Client: The target is the replication protein A 14 kDa subunit from Chlamydomonadales: MEDPIPRVNFETMQRYHGKKVTLCCQISQIENGQVRVMTADKGEVTVVGGATPYEGRFVEVLGTVANPNTIQEIEHTNLSDNFSLDMYNELVKLSHKDAYMGMFST

The starting minibinder is: NNSLAGIKVAANLTPAEKRQRKRLLRRVRRLQRKLVAALGAPDTRRSRRRRRRLFRKLEATAKEMEGYWDPESVREQERKRRRLERAYQ

Computed backbone of the complex, before any changes:
């Protein structure tokens, strides 16, 4: 049974340098193998190393946090254009409350 | 018995309590998956209601787990979070 990988936004991904995270985000720009995304809390992140095309407006990225604004992609899943980043951000906030730390992220 | 070590694992759970915590953790993970899947549904009154219901169940389950959590681990994560927030600027 695999350990859970934490779901993050820009603020919370800073806790996971060198670790795997899942990020749901909105695509801002795509340039030659690099994808710039906007997080649910309005941060900008660059996703590198993706092998397959990004489609639509929203994506779920599984990757490793390489530095404060970069994720090295392991894989991604295209999300519906109806995806609610606002509610995703509420999930991230809930899962990272100090009282619940470790519960959602091992 | 090291009392400092006992403080670090202050939630000295019985085997039954450990099983319940594991059960609640599985429920949290399942609800989280369901909620994320529901976030992609068309924005209707029904879908908004479903998302709110899933979120409230998730929150309630997390709250039920509070008594099974190691308080020292929580405080350490709080300190780390505050350090990272300062560095994040």
């Amino acid at each position: 049974m695999e350990d859970p990988i934490p779901r993050v936004n820009f603020e919370t991904m800073q806790r996971y340098h060198g670790k795997k995270v899942t990020l749901c985000c909105q695509i801002s720009q795509i340039e030659n193998g690099q994808v710039r995304v906007m997080t649910a809390d309005k941060g900008e992140v660059t996703v590198v190393g993706g092998a397959t095309p990004y489609e639509g407006r929203f994506v779920e990225v599984l990757g490793t946090v390489a530095n404060p604004n970069t994720i090295q992609e392991i894989e991604h899943t295209n999300l519906s254009d109806n995806f609610s980043l606002d509610m995703y951000n509420e999930l991230v906030k809930l899962s990272h409350k100090d009282a619940y730390m470790g519960m959602f992220s091992t | 018995n090291n009392s400092l070590a006992g403080i670090k694992v202050a939630a000295n759970l019985t085997p039954a309590e450990k099983r319940q915590r594991k059960r609640l953790l599985r429920r949290v993970r399942r609800l989280q998956r369901k909620l994320v899947a529901a976030l992609g549904a068309p924005d209707t009154r029904r879908s908004r209601r479903r998302r709110r219901r899933l979120f409230r169940k998730l929150e309630a389950t997390a709250k039920e787990m509070e008594g099974y959590w190691d308080p020292e681990s929580v405080r350490e994560q709080e300190r780390k979070r505050r350090r990272l927030e300062r560095a994040y600027q």

Consultant: Every structure and outcome here comes from computational prediction, not from an assay.

Client: True or false: changing Phe55 to Gly would cost the binder some of its binding.

Consultant: True, the predicted loss is large. Phe55, in the binder's second helix, rests against target Met87, Glu90 and Leu94. With glycine, no reliable bound arrangement emerges, probably because it removes that hydrophobic cover and loosens the helix.

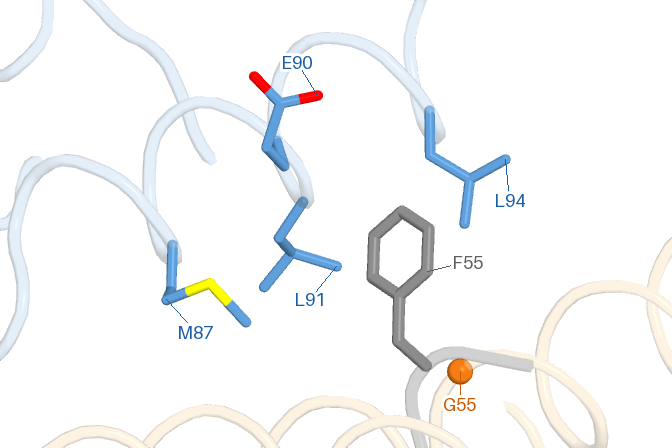
Phe55 to Gly, with the old side chain gray, the new residue orange, and target Met87, Glu90, Leu91 and Leu94 blue. Dashes in these pictures mark polar contacts in a single prediction; some don't hold up in repeat predictions, and the text doesn't count them.

Client: How does Glu59 to Met, with Arg81 to Ile, look for binding?

Consultant: Poor; predicted binding deteriorates sharply. Binder Glu59 leans on target Leu94, while Arg81, in the third helix, forms a salt bridge with target Asp98. Isoleucine cannot keep that bridge, but the variant's placement is too uncertain to blame either change.

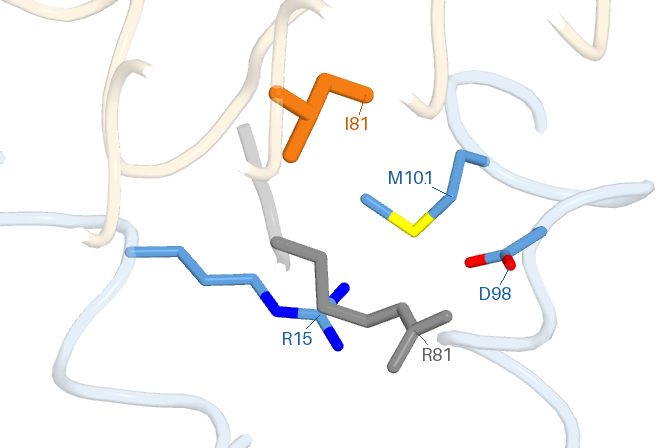
Arg81 to Ile, laid onto the earlier pose, near target Arg15, Asp98 and Met101.

Client: True or false: Arg51 to Tyr, with Trp69 to Tyr, would boost affinity.

Consultant: False; predicted affinity drops steeply. Tyr51 turns a glancing contact into packing and a backbone hydrogen bond with target Met87, but binder Phe55 loses that methionine. In the binder's loop, Tyr69 gives up tryptophan's hold on target Gly102 and Met103. Either change could be responsible.

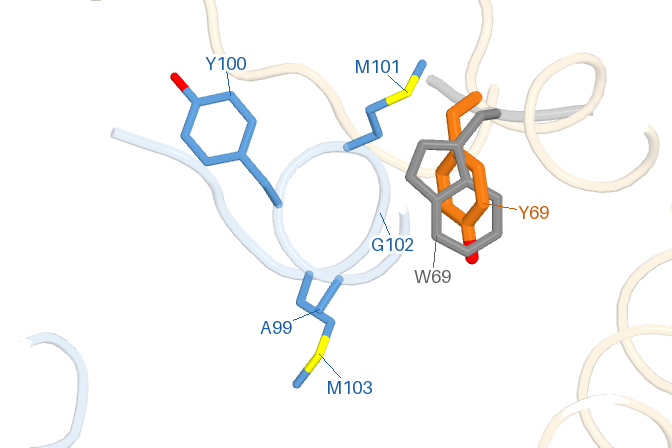
Trp69 to Tyr, beside target residues Ala99 through Met103.

Client: What verdict would you give Met65 to Phe, with Arg81 to Lys?

Consultant: Neutral; modelled binding is flat. Phe65 meets target Met103 just as methionine did. Lys81 loses the bridge to target Asp98, but also leaves the like-charged target Arg15. That bridge appears dispensable here.

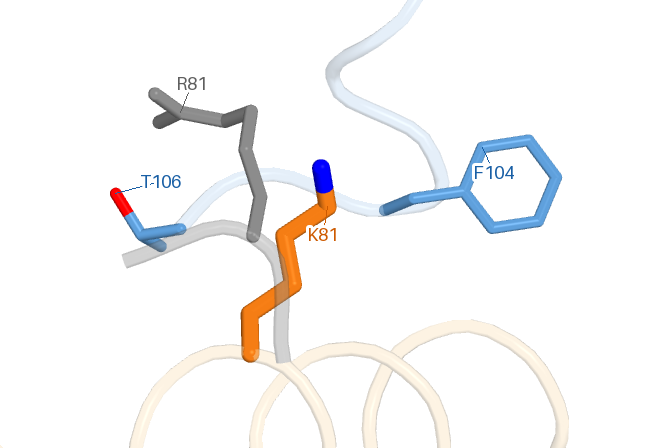
Arg81 to Lys, with the old binder laid onto the new pose and target Phe104 and Thr106 drawn.

Client: Would a variant with Gly40 to Tyr and Tyr88 to Lys outcompete the running best?

Consultant: No, it is predicted to lose badly. Loop residue Gly40 hydrogen-bonds through its backbone to target Ser80. Tyr40 instead reaches target Arg7, Cys24, Glu60 and Phe83, while neighbouring binder Leu39 loses its backbone bond to target Ser84. Lys88 also drops the contact with target Gln14. Bulk may disturb the loop, though the pairing leaves that uncertain.

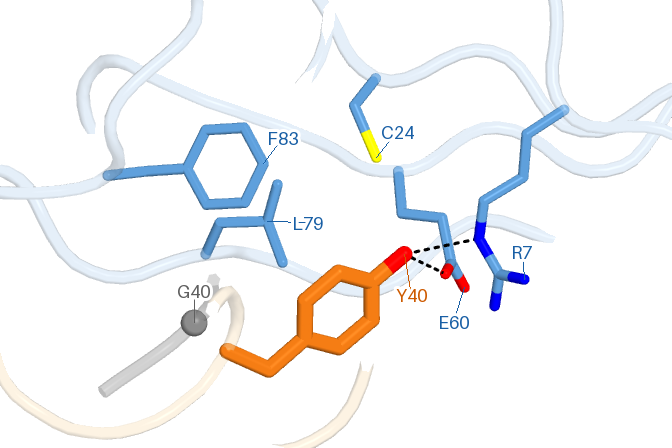
Gly40 to Tyr, with the old binder laid onto the new pose, near target Arg7, Cys24, Glu60 and Phe83.

Client: Is a variant with Leu58 to Arg and Ala62 to Gly a stronger binder?

Consultant: No, it is predicted to be equivalent. Both second-helix positions lose target Phe104, and Gly62 only grazes target Tyr100. Arg58 keeps target Leu94, presumably through its flexible hydrocarbon stem. The binder shifts, and new contacts with target Tyr88 and Leu91 may compensate.

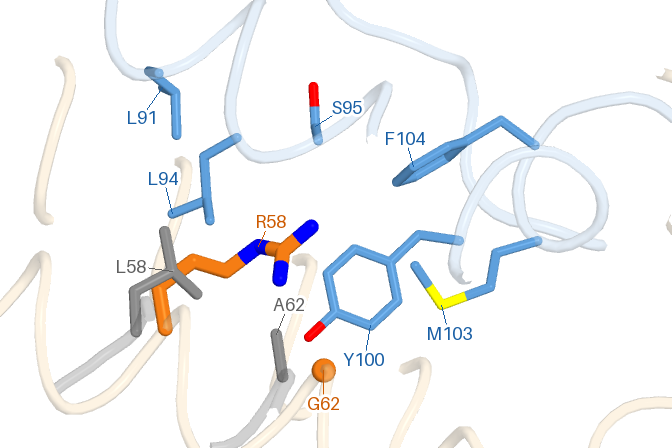
Leu58 to Arg and Ala62 to Gly, near target Leu94, Tyr100 and Phe104.

Client: True or false: Leu58 to Phe would cost some binding.

Consultant: True, much is lost in the prediction. The ring keeps target Leu94 and adds Leu91 and Ser95, but the binder moves, and its residues 28, 58 and 62 all leave target Phe104. A rigid ring may fit poorly where leucine or a flexible arginine is accommodated.

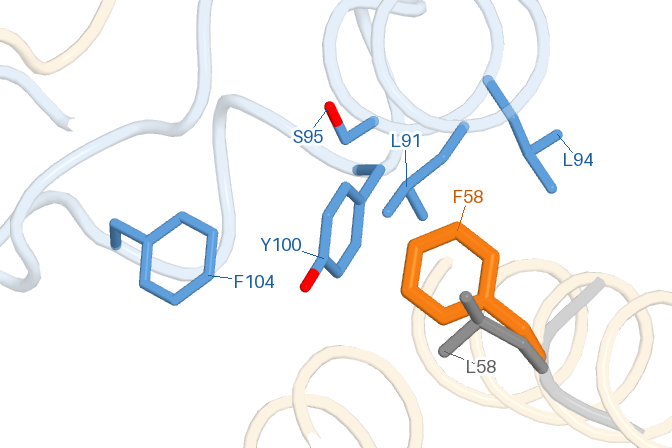
Leu58 to Phe, among target Leu91, Leu94, Ser95, Tyr100 and Phe104.

Client: How does Val28 to Leu, with Arg29 to Gly, look?

Consultant: Unremarkable, with computed binding unchanged. In the binder's first helix, Leu28 trades target Phe104 for Met103, and Gly29 gives up only a faint touch on target Pro4. The shifted binder seems to exchange one set of hydrophobic contacts for another.

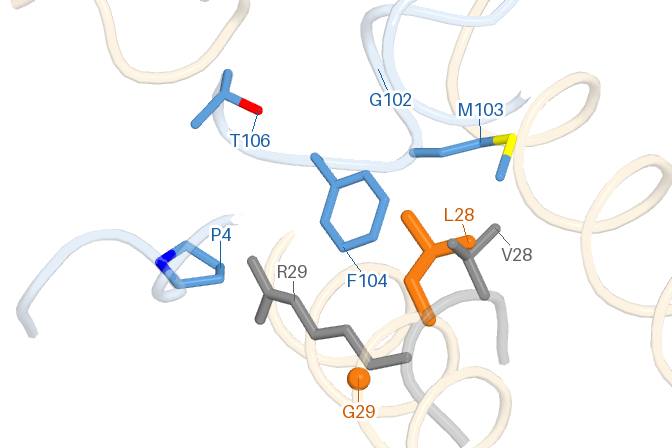
Val28 to Leu and Arg29 to Gly, near target Pro4, Met103 and Phe104.

Client: True or false: Phe55 to Arg, with Val74 to Arg, would boost affinity.

Consultant: False; expected affinity falls a long way. Arg55 retains target Leu94 but loses Met87 and Glu90, and Arg74 abandons valine's contact with target Ala99. Both put charge where nonpolar groups sat. This fits the earlier hint that position 55 needs hydrophobic bulk, although Arg74 may contribute.

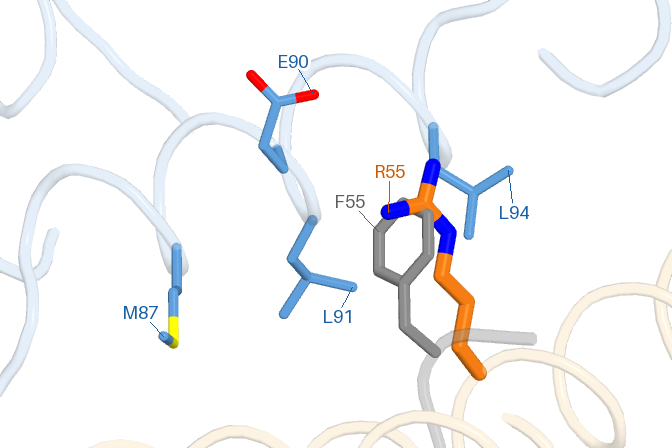
Phe55 to Arg, facing target Met87, Glu90, Leu91 and Leu94.

Client: What is your verdict on Arg29 to Ser?

Consultant: Neutral; predicted binding holds steady. Either side chain merely brushes target Pro4. The binder settles differently, but arginine seems to contribute little here.

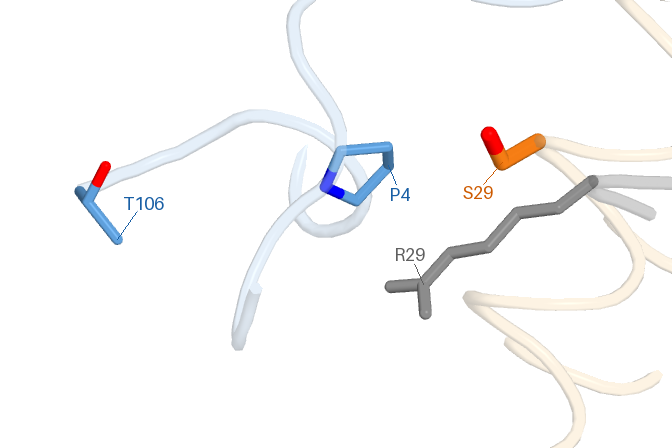
Arg29 to Ser, near target Pro4 and Thr106.

Client: Would Leu25 to Trp, with Leu58 to Ile, outcompete the running best?

Consultant: No, plausibly it would lose, going by the prediction. Trp25 keeps target Met103 and adds Phe104, while Ile58 keeps only target Leu94. Binder Ala62 also leaves target Phe104 as the pose moves. The bigger ring or isoleucine's different branching could be the cause.

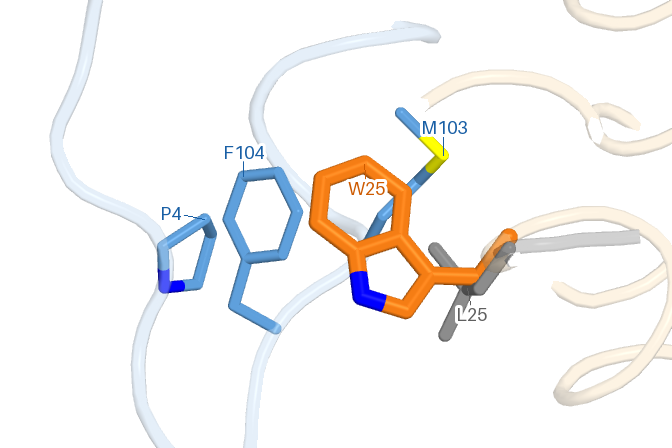
Leu25 to Trp, beside target Pro4, Met103 and Phe104.

Client: Is the Arg52 to Glu variant a stronger binder?

Consultant: No, the two are predicted to be equivalent. This second-helix position has no lasting contact with the target in either form, which probably explains why reversing its charge is tolerated.

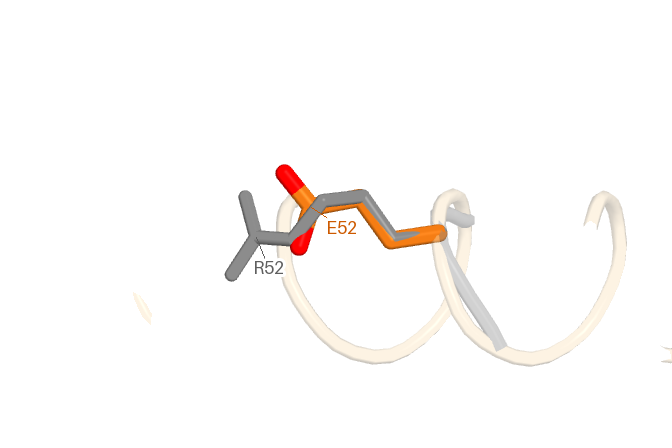
Arg52 to Glu, with no target residue close enough to draw.

Client: True or false: Val36 to Leu would cost some binding.

Consultant: False; it is predicted to gain binding. In the first helix, valine reaches only target Arg7. Leucine keeps that and extends to target Tyr88 and Leu91, while binder Leu35 gains target Met87. The longer side chain probably fills spare hydrophobic space. This becomes the running best.

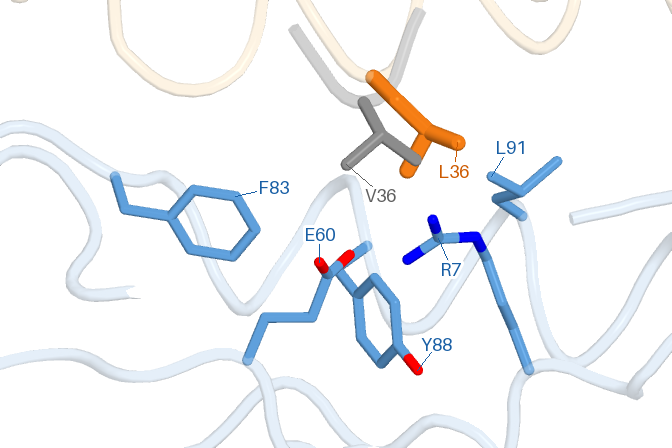
Val36 to Leu, near target Arg7, Phe83, Tyr88 and Leu91.

Client: How does Ala5 to Gly, with Met65 to Ala, look on that design?

Consultant: Promising: modelled binding improves. Gly5, near the binder's start, loses a slight touch on target Met101, and Ala65 still meets target Met103. The binder repositions, and its Trp69 gains target Gly102 and a bond to the Met101 backbone. Smaller residues may let this target loop settle better, though neither change is isolated. Both join the running best.

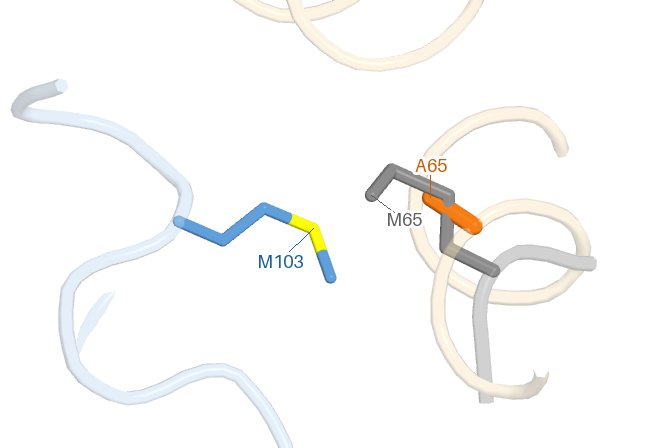
Met65 to Ala, next to target Met103.

Client: True or false: Gln32 to Glu would boost affinity.

Consultant: False; predicted affinity stays level. This first-helix position keeps target Leu91, while its hydrogen bond moves from the backbone of target Phe104 to that of Ser105. That looks like an even exchange, and Gln32 stays.

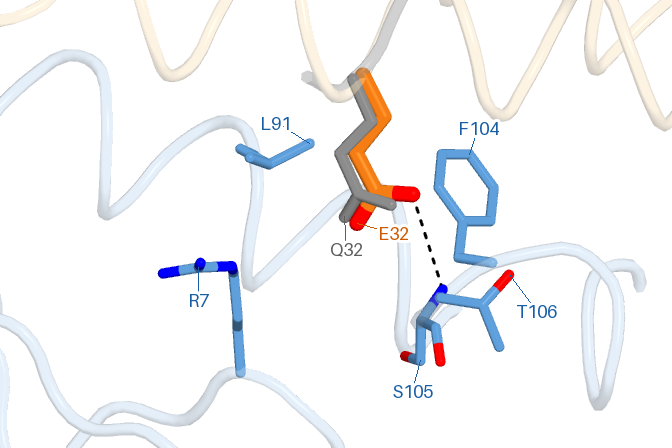
Gln32 to Glu, near target Leu91, Phe104, Ser105 and Thr106.

Client: What verdict would you give Ile7 to Leu, with Arg45 to Lys?

Consultant: Neutral; computed binding is flat. Both changes preserve the chemistry, and neither the loop position 7 nor the helical position 45 steadily touches the target before or after.

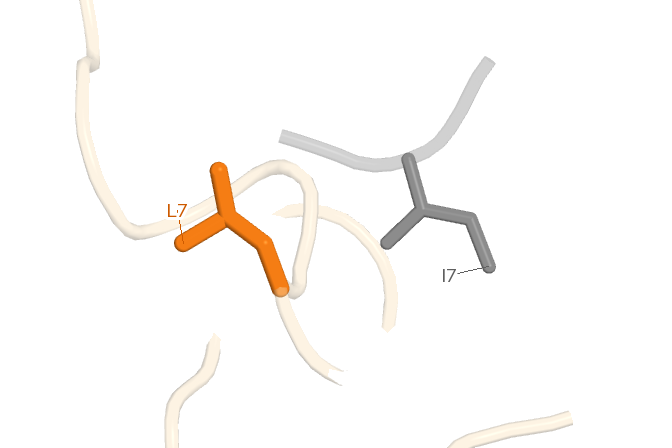
Ile7 to Leu, with the old binder laid onto the new pose and no target residue within drawing range.

Client: Would Arg21 to Tyr, with Gln32 to Glu, outcompete the running best?

Consultant: No, it is expected to lose heavily. Glu32 hydrogen-bonds to target Ser105, while binder Trp69 loses its bond to target Met101. Since Glu32 alone was neutral, suspicion falls on Tyr21 or the combination. Yet position 21, in the first helix, has no steady target contact either way, so the contacts leave this largely unexplained.

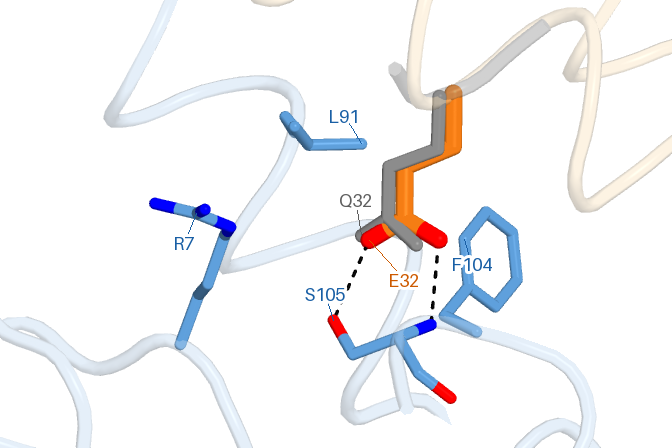
Gln32 to Glu, near target Arg7, Leu91, Phe104 and Ser105.

Client: Is a variant with Gln32 to Glu and Trp69 to Val a stronger binder?

Consultant: Yes, it is predicted to be stronger. Glu32 leaves target Leu91 and hydrogen-bonds to the Ser105 side chain and the Ser105 and Thr106 backbone, good donors for a carboxylate. Val69 gives up tryptophan's contacts with target Met101 through Met103, and binder Ile7 moves onto target Ala99 and Met101. Given Glu32's neutral showing alone, the gain probably needs Val69, perhaps by freeing room. Both enter the running best.

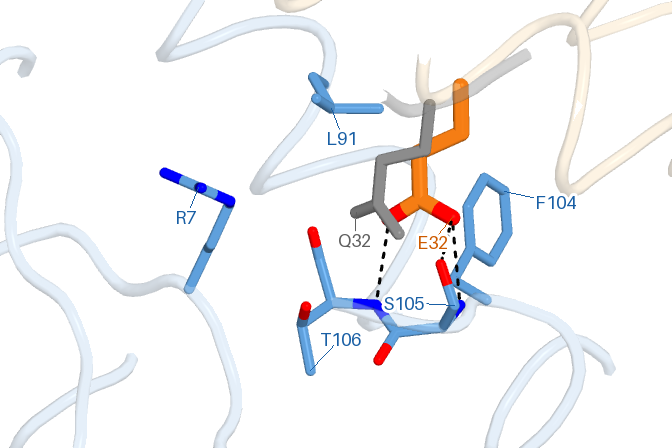
Gln32 to Glu, beside target Phe104, Ser105 and Thr106.

Client: True or false: Ala62 to Phe, with Gln77 to Tyr, would cost some binding.

Consultant: True, the predicted loss is severe. Ala62 touches only target Tyr100, whereas Phe62 also presses on Leu94, Ser95, Met103 and Phe104. Tyr77 keeps target Asp98 and Met101 and adds a hydrogen bond to Arg15. But binder Glu32 loses target Phe104 and its bonds to Ser105. The ring at 62 may displace the target's tail, though Tyr77 cannot be cleared.

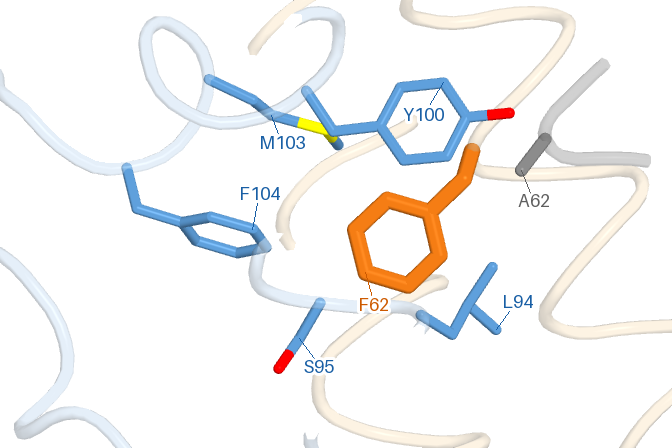
Ala62 to Phe, among target Leu94, Ser95, Tyr100, Met103 and Phe104.

Client: Which design is best overall?

Consultant: The one with Ala5 to Gly, Gln32 to Glu, Val36 to Leu, Met65 to Ala and Trp69 to Val. It has a confidently modelled interface and is predicted to bind far better than the start: NNSLGGIKVAANLTPAEKRQRKRLLRRVRRLERKLLAALGAPDTRRSRRRRRRLFRKLEATAKEAEGYVDPESVREQERKRRRLERAYQ

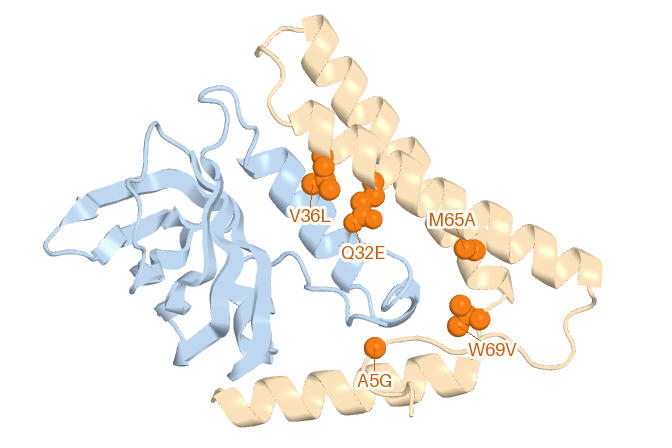
The final complex, with the target pale blue, the binder pale orange and the changed side chains as orange spheres.

Client: What does this target want from a binder?

Consultant: The predictions favor hydrophobic cover for the target helix bearing Met87, Leu91 and Leu94, supplied by binder Leu35, Leu36, Leu39, Phe55 and Leu58. Single changes support phenylalanine over glycine at 55, leucine over valine at 36, and leucine over phenylalanine at 58. Binder Leu39 and Gly40 add backbone bonds to target Ser84 and Ser80.

Along the target's tail, they favor nonpolar contacts from binder Ile7, Leu25 and Val28, glutamate at 32 paired with valine at 69, and small residues at 62 and 65, though much of that evidence comes from paired changes. Binder positions 29 and 52 appear tolerant.

They argue against stripping position 55 or putting a ring at 58, and more tentatively against charge at 55 or rings at 21, 25, 40 and 62. Bulky side chains that gain contacts of their own often come with losses elsewhere and weaker predicted binding.